The target was the ribosome silencing factor from Succinivibrio.

Target sequence: MQTENHNTENLLERCLSILSDSKAHDIVNIDVSKASSLCDNAVICTGTSNRHVSAIAKRLEDKLYEYGYKHITLSGEQTGEWVIADLGEVMVHIMQDEVRRRYELDDLFNCMALGEA

Starting minibinder sequence: SLSSAERKELFDRADDEVVELISKFLKAKKKGDKKALAEIRKAFEETKKILEKLAAEEPNLKSRAGVLIPLIIGPKDSVDEIVNN

In silico complex, binder last:
Amino acid sequence: MQTENHNTENLLERCLSILSDSKAHDIVNIDVSKASSLCDNAVICTGTSNRHVSAIAKRLEDKLYEYGYKHITLSGEQTGEWVIADLGEVMVHIMQDEVRRRYELDDLFNCMALGEA
Amino acid sequence: SLSSAERKELFDRADDEVVELISKFLKAKKKGDKKALAEIRKAFEETKKILEKLAAEEPNLKSRAGVLIPLIIGPKDSVDEIVNN
């Protein structure tokens, strides 16, 4: 019987720890629950290369699977320029700095959290 | 039906549109321009439909489109369906 105590805080804490252990840079956690019904938190972090981005994503997936999170969807992992890990309540964006700046992701998600919240 | 080259071109234009719409969204939000925000949200929805179609039809674009679609959905979540307030 898989009686697991999964909640956004436990998932978020585990996610942030795994990202840090994977040497992700500039890890930002933004509570978007007031502006989005798709997830409660958007986490943004940066890898130093395509391979590092892909490695962060794979490690996140593998480690969370070990914790019992079975519904993880990765998008973009083939190129490693920008990977999205959909964890349900938490959505993780992993990319190189160039992509992060091109799409203005920090400003976008902060605006979502502060604006129409 | 579109060729793979035509689908890639359409994807590149949709990608550029996402970048442009985010910039416009941030500016309109600072100004409190509700009419501009409504127009931008409509343009996001149209761009999302293009990306979803490309993801379904072109395997080589599926992962690239998969990265952009959740970003577009974020600003235009299903508030009307869930919160309805």

All structures and outcomes described here were predicted computationally, and none was tested in the laboratory.

## Round 1: Position 78

Changing binder Ser78 to His left predicted affinity essentially unchanged. In the binder's third helix, the serine had grazed target Ser37, and the histidine only brushed target Glu116. One marginal contact replaced another, and the starting design remained the current lead.

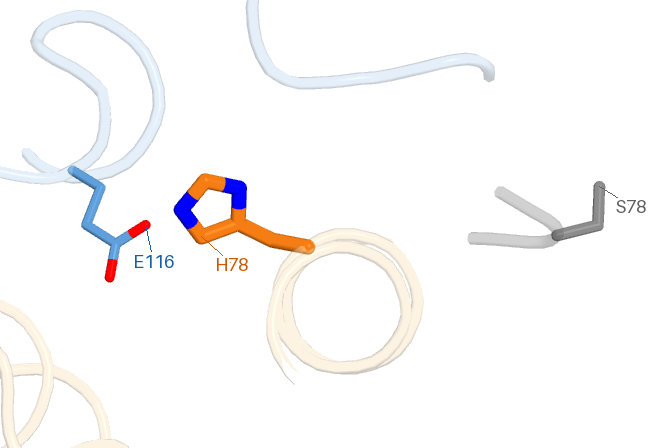
Ser78 to His near target Glu116, with the old binder overlaid on the new pose, the old side chain gray, the new one orange and target residues blue. Here and below, any dashes link polar atoms that lie close in one sampled model; the text counts only contacts that most of the models share.

## Round 2: Positions 26 and 78

Binder Leu26 to Met, together with Ser78 to His, was predicted to bind more tightly. In the first helix, Met26 kept the leucine's contacts with target Glu104, Asp107 and Cys111 and also reached Leu108. His78 now rested against target Ala35 and Met112. Binder Lys29 gained a hydrogen bond to the backbone of target Cys111, and binder Phe25 met target Met112.

Since His78 alone had made no difference, the flexible methionine probably drove the gain, perhaps in cooperation with it. Both changes were carried forward.

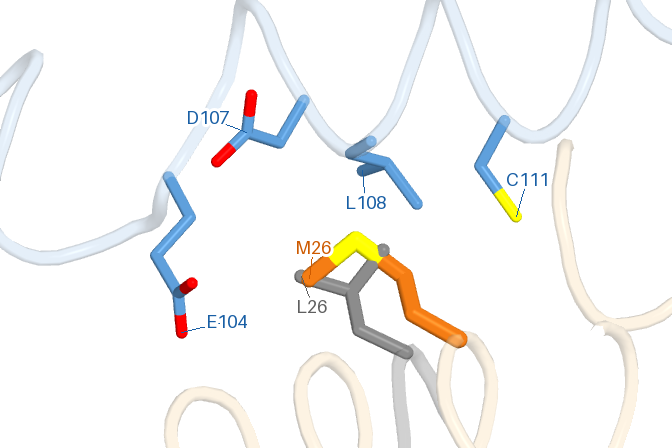
Leu26 to Met with target Glu104, Asp107, Leu108 and Cys111.

## Round 3: Positions 22 and 81

Changing binder Ile22 to Asn and Glu81 to Pro gave a poorer predicted binder. Ile22, in the first helix, had lain against target Tyr103 and Leu108. Asparagine still touched Leu108 but exchanged the nonpolar contact with Tyr103 for a hydrogen bond to its backbone. Pro81, in the third helix, lost the glutamate's faint contacts with target Lys34 and Ala35, and binder Pro75 drew away from target Leu108 and Met112. Either a polar group on a hydrophobic patch or a helix-straining proline could have been responsible. Neither was kept.

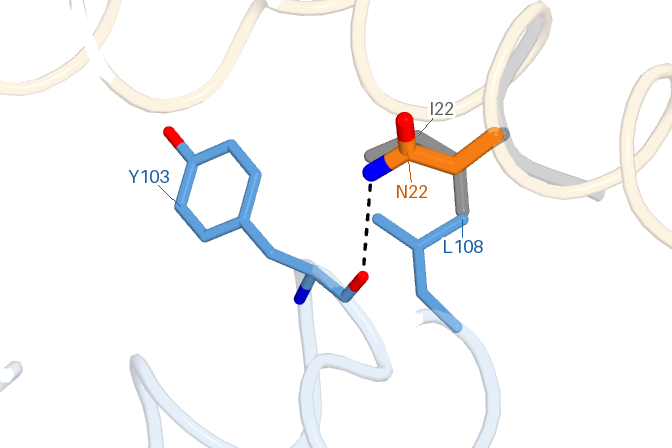
Ile22 to Asn with target Tyr103 and Leu108.

## Round 4: Position 81

Binder Glu81 to Ile was predicted to diminish binding. The isoleucine found no lasting partner, whereas the glutamate had skimmed target Lys34 and Ala35. Binder Leu71 and Ile73 lost contact with target Leu108 and Leu38, respectively, and the hydrogen bond from binder Lys29 disappeared. These scattered losses suggested a subtle change in how the binder sat. The current lead was retained.

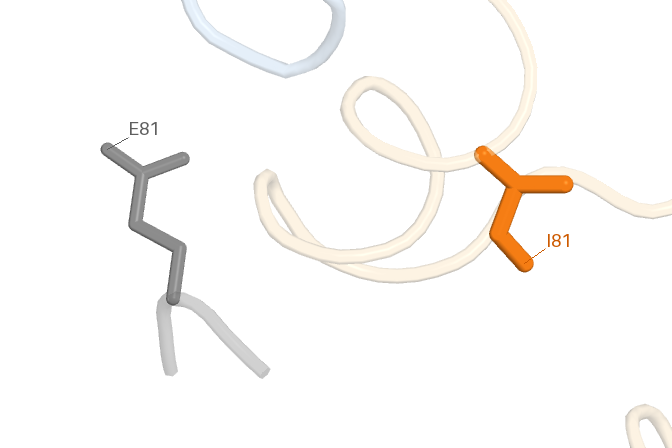
Glu81 to Ile, with the old binder overlaid on the new pose and no target residue near enough to draw.

## Round 5: Position 75

Predicted affinity was higher after binder Pro75 was changed to Ile. The proline had touched target Leu108 and Met112, while the isoleucine touched only Leu108. Binder Ser63 gained a hydrogen bond to the backbone of target Gly76, although binder Leu71 and Ile73 lost contacts. This exchange did not readily explain the gain. Proline cannot donate a backbone hydrogen bond, so its removal may have let the third helix settle more favorably. The variant became the current lead.

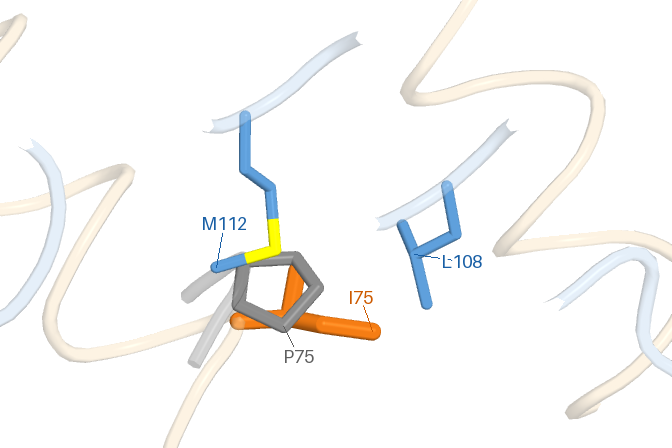
Pro75 to Ile with target Leu108 and Met112.

## Round 6: Positions 18 and 32

Binder Val18 to Leu and Gly32 to Arg together had little effect on predicted binding. Val18, in the first helix, had rested on target Tyr103, which the leucine only grazed despite its greater length. Position 32 lay in a binder loop and made no persistent target contact as either residue. Neither change was adopted.

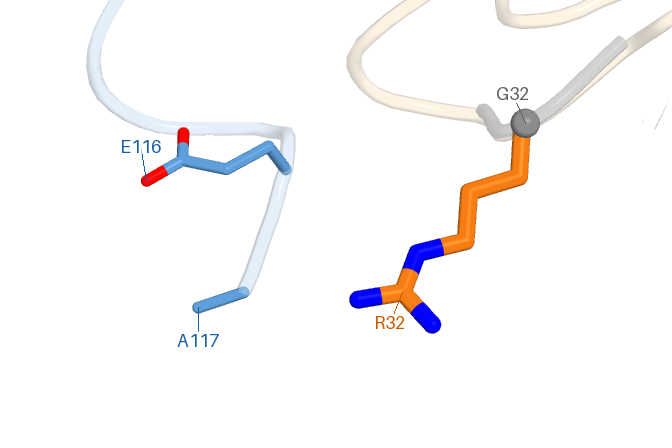
Gly32 to Arg near target Glu116 and Ala117.

## Round 7: Position 62

Changing binder Lys62 to Arg was computed to be neutral. Neither side chain engaged the target consistently from this site in the third helix, and the positive charge was conserved. The lysine stayed.

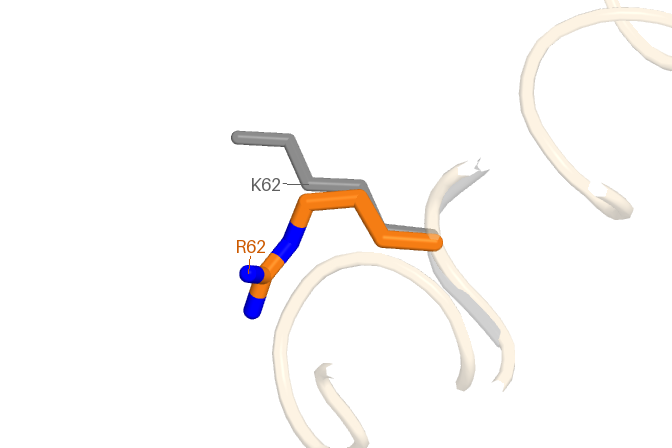
Lys62 to Arg, with no target residue close enough to be shown.

## Round 8: Positions 26 and 75

With binder Met26 changed to Trp and Ile75 to Met, predicted affinity was much lower. Trp26 formed a hydrogen bond to target Glu104 and still contacted Asp107, Leu108 and Cys111. Met75 touched target Leu108, as isoleucine had. However, binder Asp15, Phe25 and Lys29 lost the contacts with target Tyr103, Met112 and Cys111 that they had gained in round 2. Because all lay along the first helix, the bulky indole may have pushed that helix out of place, though Met75 could also have contributed. Both changes were discarded.

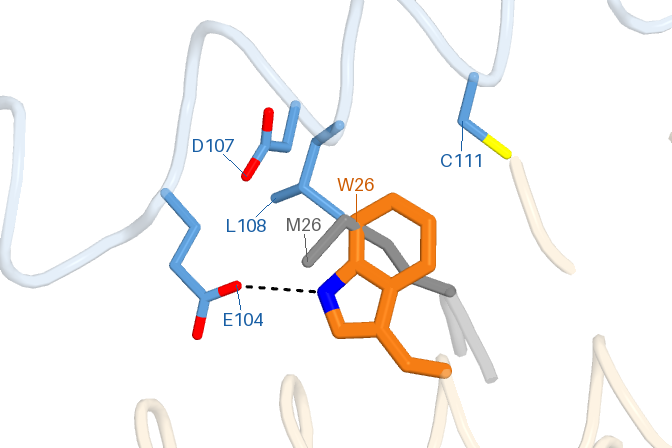
Met26 to Trp with target Glu104, Asp107, Leu108 and Cys111.

## Round 9: Position 15

Binder Asp15 to Phe was computed to be strongly unfavorable. From the first helix, the aspartate had formed a salt bridge with target Arg102 and a hydrogen bond with Tyr103. The variant could not be placed reliably on the target, so its contacts could not be read. A large ring unable to form either bond presumably fitted this polar site badly. The current lead was unchanged.

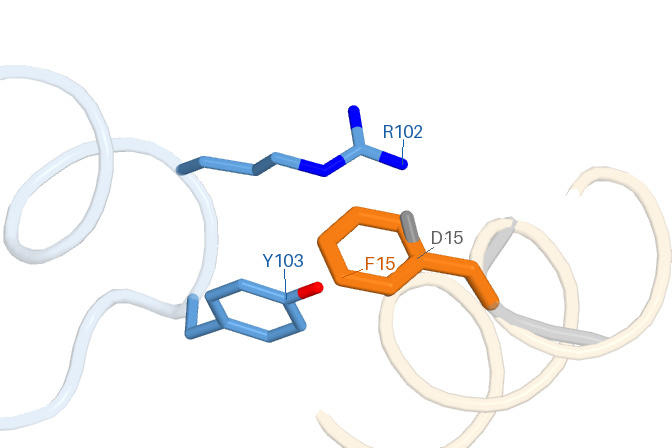
Asp15 to Phe with target Arg102 and Tyr103, the variant superimposed on the earlier design's pose.

## Round 10: Positions 15 and 74

Changing binder Asp15 to Gln and Gly74 to Trp was predicted to diminish binding sharply. Gln15 left target Arg102 and Tyr103 for Trp82. In the third helix, Gly74 had only skirted target Leu38 and Met112, whereas tryptophan pressed against Ala35, Leu108, Cys111 and Met112.

The binder shifted as a whole. Despite some new hydrogen bonds, its Asp16 lost a salt bridge to target Arg102, and its Val18 and Val19 parted from target Tyr103 and Arg102. The tryptophan may have acted as a wedge, but its effect could not be separated from that of Gln15. The pair was dropped.

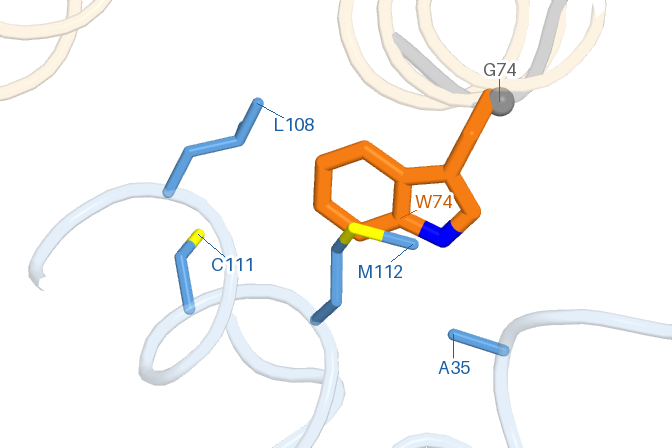
Gly74 to Trp with target Ala35, Leu108, Cys111 and Met112, the old binder overlaid on the new pose.

## Round 11: Positions 74 and 81

Binder Gly74 to Gln, combined with Glu81 to Ile, produced a better predicted binder. Gln74 reached target Leu38 and Phe109, apparently filling space that glycine had left empty. Ile81 settled against target Ser36, replacing the glutamate's slight contact with Ala35. Binder Leu71 also gained contact with target Phe109, and binder Asp77 with target Ser37.

Ile81 alone had been unfavorable in an earlier lead, which pointed toward Gln74 as the source of the gain, although that change was not tested alone. Both entered the current lead.

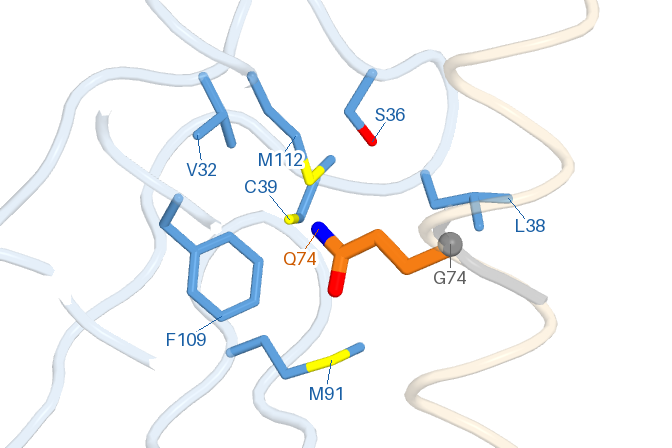
Gly74 to Gln among target residues including Leu38, Met91, Phe109 and Met112.

## Round 12: Positions 16 and 22

Predicted affinity was far lower when binder Asp16 and Ile22 were both changed to Tyr. Asp16 had formed a salt bridge with target Arg102, and Ile22 had fitted against target Tyr103 and Leu108. No dependable binding arrangement emerged for the variant. Loss of the charge pair, crowding at position 22, or both may have been the cause. Neither tyrosine was kept.

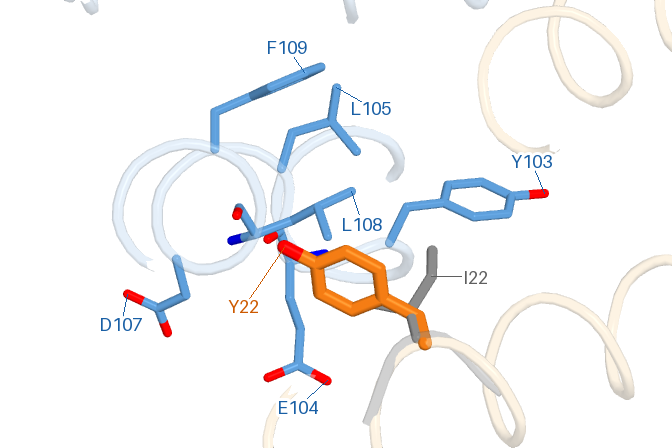
Ile22 to Tyr beside target residues including Tyr103, Glu104 and Leu108, with the variant placed on the earlier design's pose.

## Round 13: Positions 26 and 77

A variant with binder Met26 to Leu and Asp77 to Ser was predicted to bind more weakly. Leu26 touched the same target residues as methionine did in the current lead: Glu104, Asp107 and Cys111. In the third helix, Asp77 had nestled against target Ser37 and Leu38, hydrogen bonding to both the side chain and backbone of Ser37. The shorter serine kept the side-chain bond and the Leu38 contact but lost the backbone bond. That looser grip may explain the decline, though undoing Met26 could also have mattered. Met26 and Asp77 stayed.

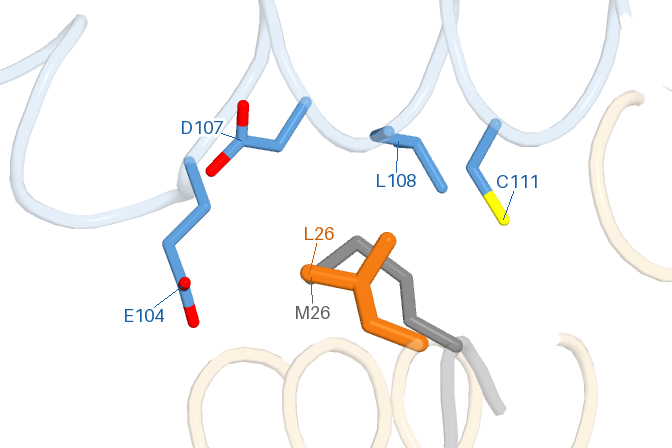
Met26 to Leu with target Glu104, Asp107, Leu108 and Cys111.

## Round 14: Position 15

Binder Asp15 to Asn left predicted affinity about level. Asparagine preserved the hydrogen bond to target Tyr103 but gave up close packing with that residue and the salt bridge to Arg102. Binder Gln74 also lost touch with target Leu38. Set beside the phenylalanine result, this suggested that compact size and hydrogen bonding mattered more here than charge. Asp15 was retained.

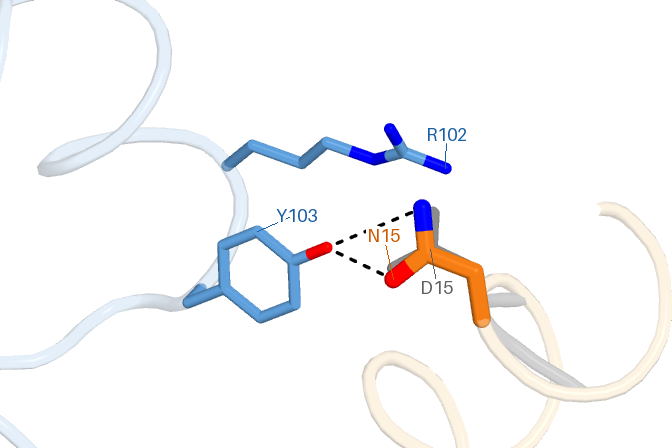
Asp15 to Asn with target Arg102 and Tyr103.

## Round 15: Positions 26 and 78

Changing binder Met26 to Lys and His78 to Ser gave a comparable predicted binder. Lys26 formed salt bridges with target Glu104 and Asp107 while lying along Leu108 and Cys111, much as a flexible methionine could. Ser78 kept the histidine's hydrogen bond to the backbone of target Ala35 but lost its packing against Ala35 and Met112. Binder Ile22 and Leu71 also lost contact with target Tyr103 and Phe109, respectively. Gains and losses may have cancelled, and the current lead stood.

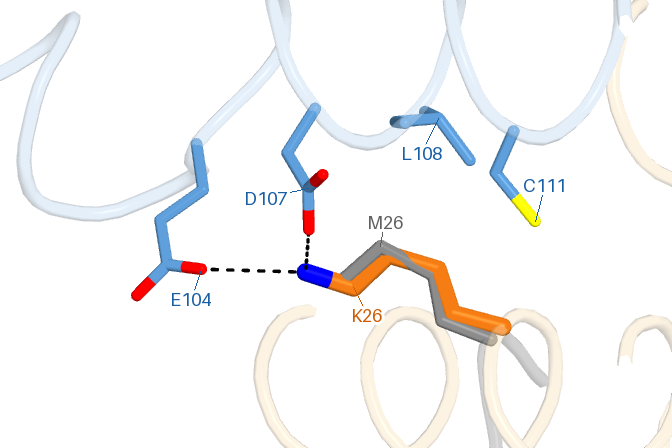
Met26 to Lys with target Glu104, Asp107, Leu108 and Cys111.

## Round 16: Position 74

Binder Gln74 to Ile made no clear difference to predicted binding. Isoleucine kept the contacts with target Leu38 and Phe109 and added Met91, while binder Asp77 gained a hydrogen bond to target Ser36. The glutamine's amide therefore seemed dispensable in this largely nonpolar site. The change was not adopted.

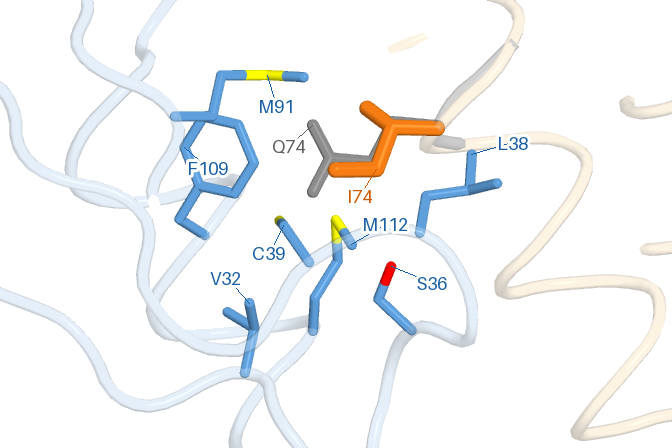
Gln74 to Ile among target residues including Leu38, Met91 and Phe109.

## Round 17: Position 74

With binder Gln74 changed to Val, predicted affinity was similar to that of the current lead. The smaller side chain touched target Met91 and Met112 in place of Leu38 and Phe109, suggesting that the site could be occupied in more than one way. Gln74 remained.

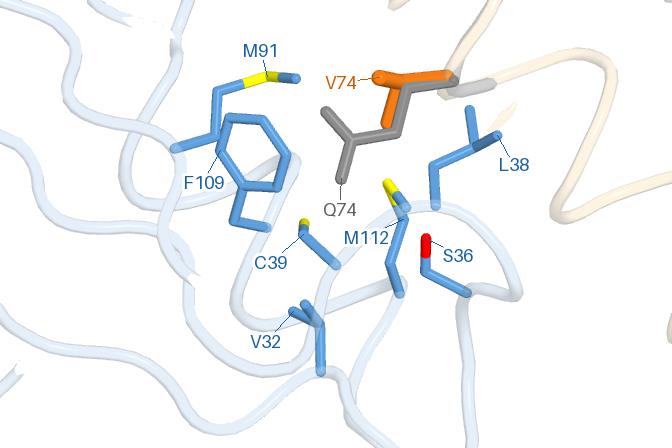
Gln74 to Val among target residues including Leu38, Met91, Phe109 and Met112.

## Round 18: Position 73

Binder Ile73 to Leu was computed to be neither favorable nor unfavorable. Both isomers made only glancing contact with target Leu38 from the third helix, so the different branching had little to act on. Ile73 was kept.

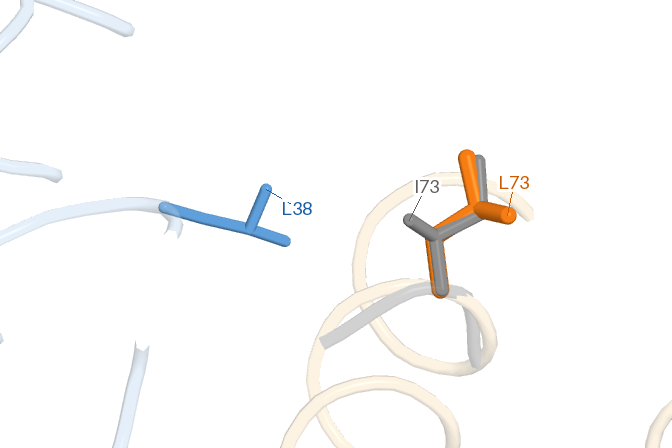
Ile73 to Leu with target Leu38.

## The final design and the target's preferences

The best design overall came from round 11 and carried Leu26 to Met, Gly74 to Gln, Pro75 to Ile, Ser78 to His and Glu81 to Ile. It was predicted to bind much more tightly than the starting design, with a confidently modelled interface.

Final sequence: SLSSAERKELFDRADDEVVELISKFMKAKKKGDKKALAEIRKAFEETKKILEKLAAEEPNLKSRAGVLIPLIIQIKDHVDIIVNN

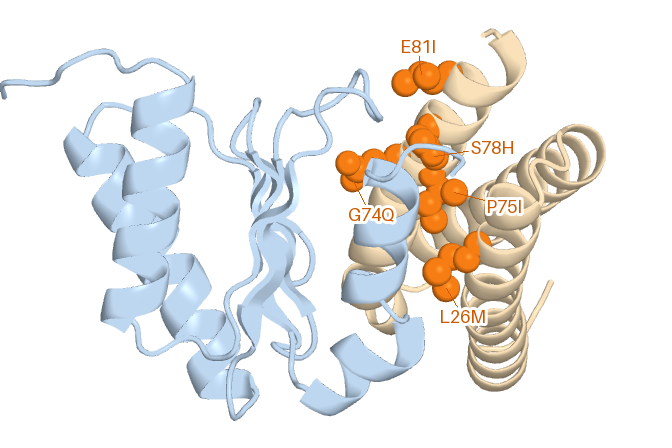
The final complex, with the target pale blue, the binder pale orange and side chains that differ from the start as orange spheres.

The predictions favored a hydrophobic center with polar contacts at its edges. Binder Val18, Val19, Ile22 and Phe25 covered target Tyr103, Leu108 and Met112. Binder Val67, Leu68, Pro70 and Leu71, which were never varied, lay over the surface around target Trp82, Ile84 and Phe109. At the edges, binder Asp15 and Asp16 paired with target Arg102, binder Asp77 held target Ser37, and binder Lys29, Ser63 and His78 bonded to the target's backbone.

On the binder, the predictions favored a compact hydrogen-bonding residue at position 15 (Asp or Asn), a long flexible one at 26 (Met, or Lys as tested with Ser78), a moderately sized one at 74 (Gln, Ile or Val), and Ile over Pro at 75. Ile81 appeared in an improved design only alongside Gln74, and changes at 32, 62 and 73 offered nothing. The predictions argued for keeping Asp16, Ile22 and Asp77, although each was altered only as part of a pair. Above all, they disfavored new aromatic bulk at the interface: every variant with a large predicted loss had introduced Phe, Tyr or Trp at position 15, 16, 22, 26 or 74.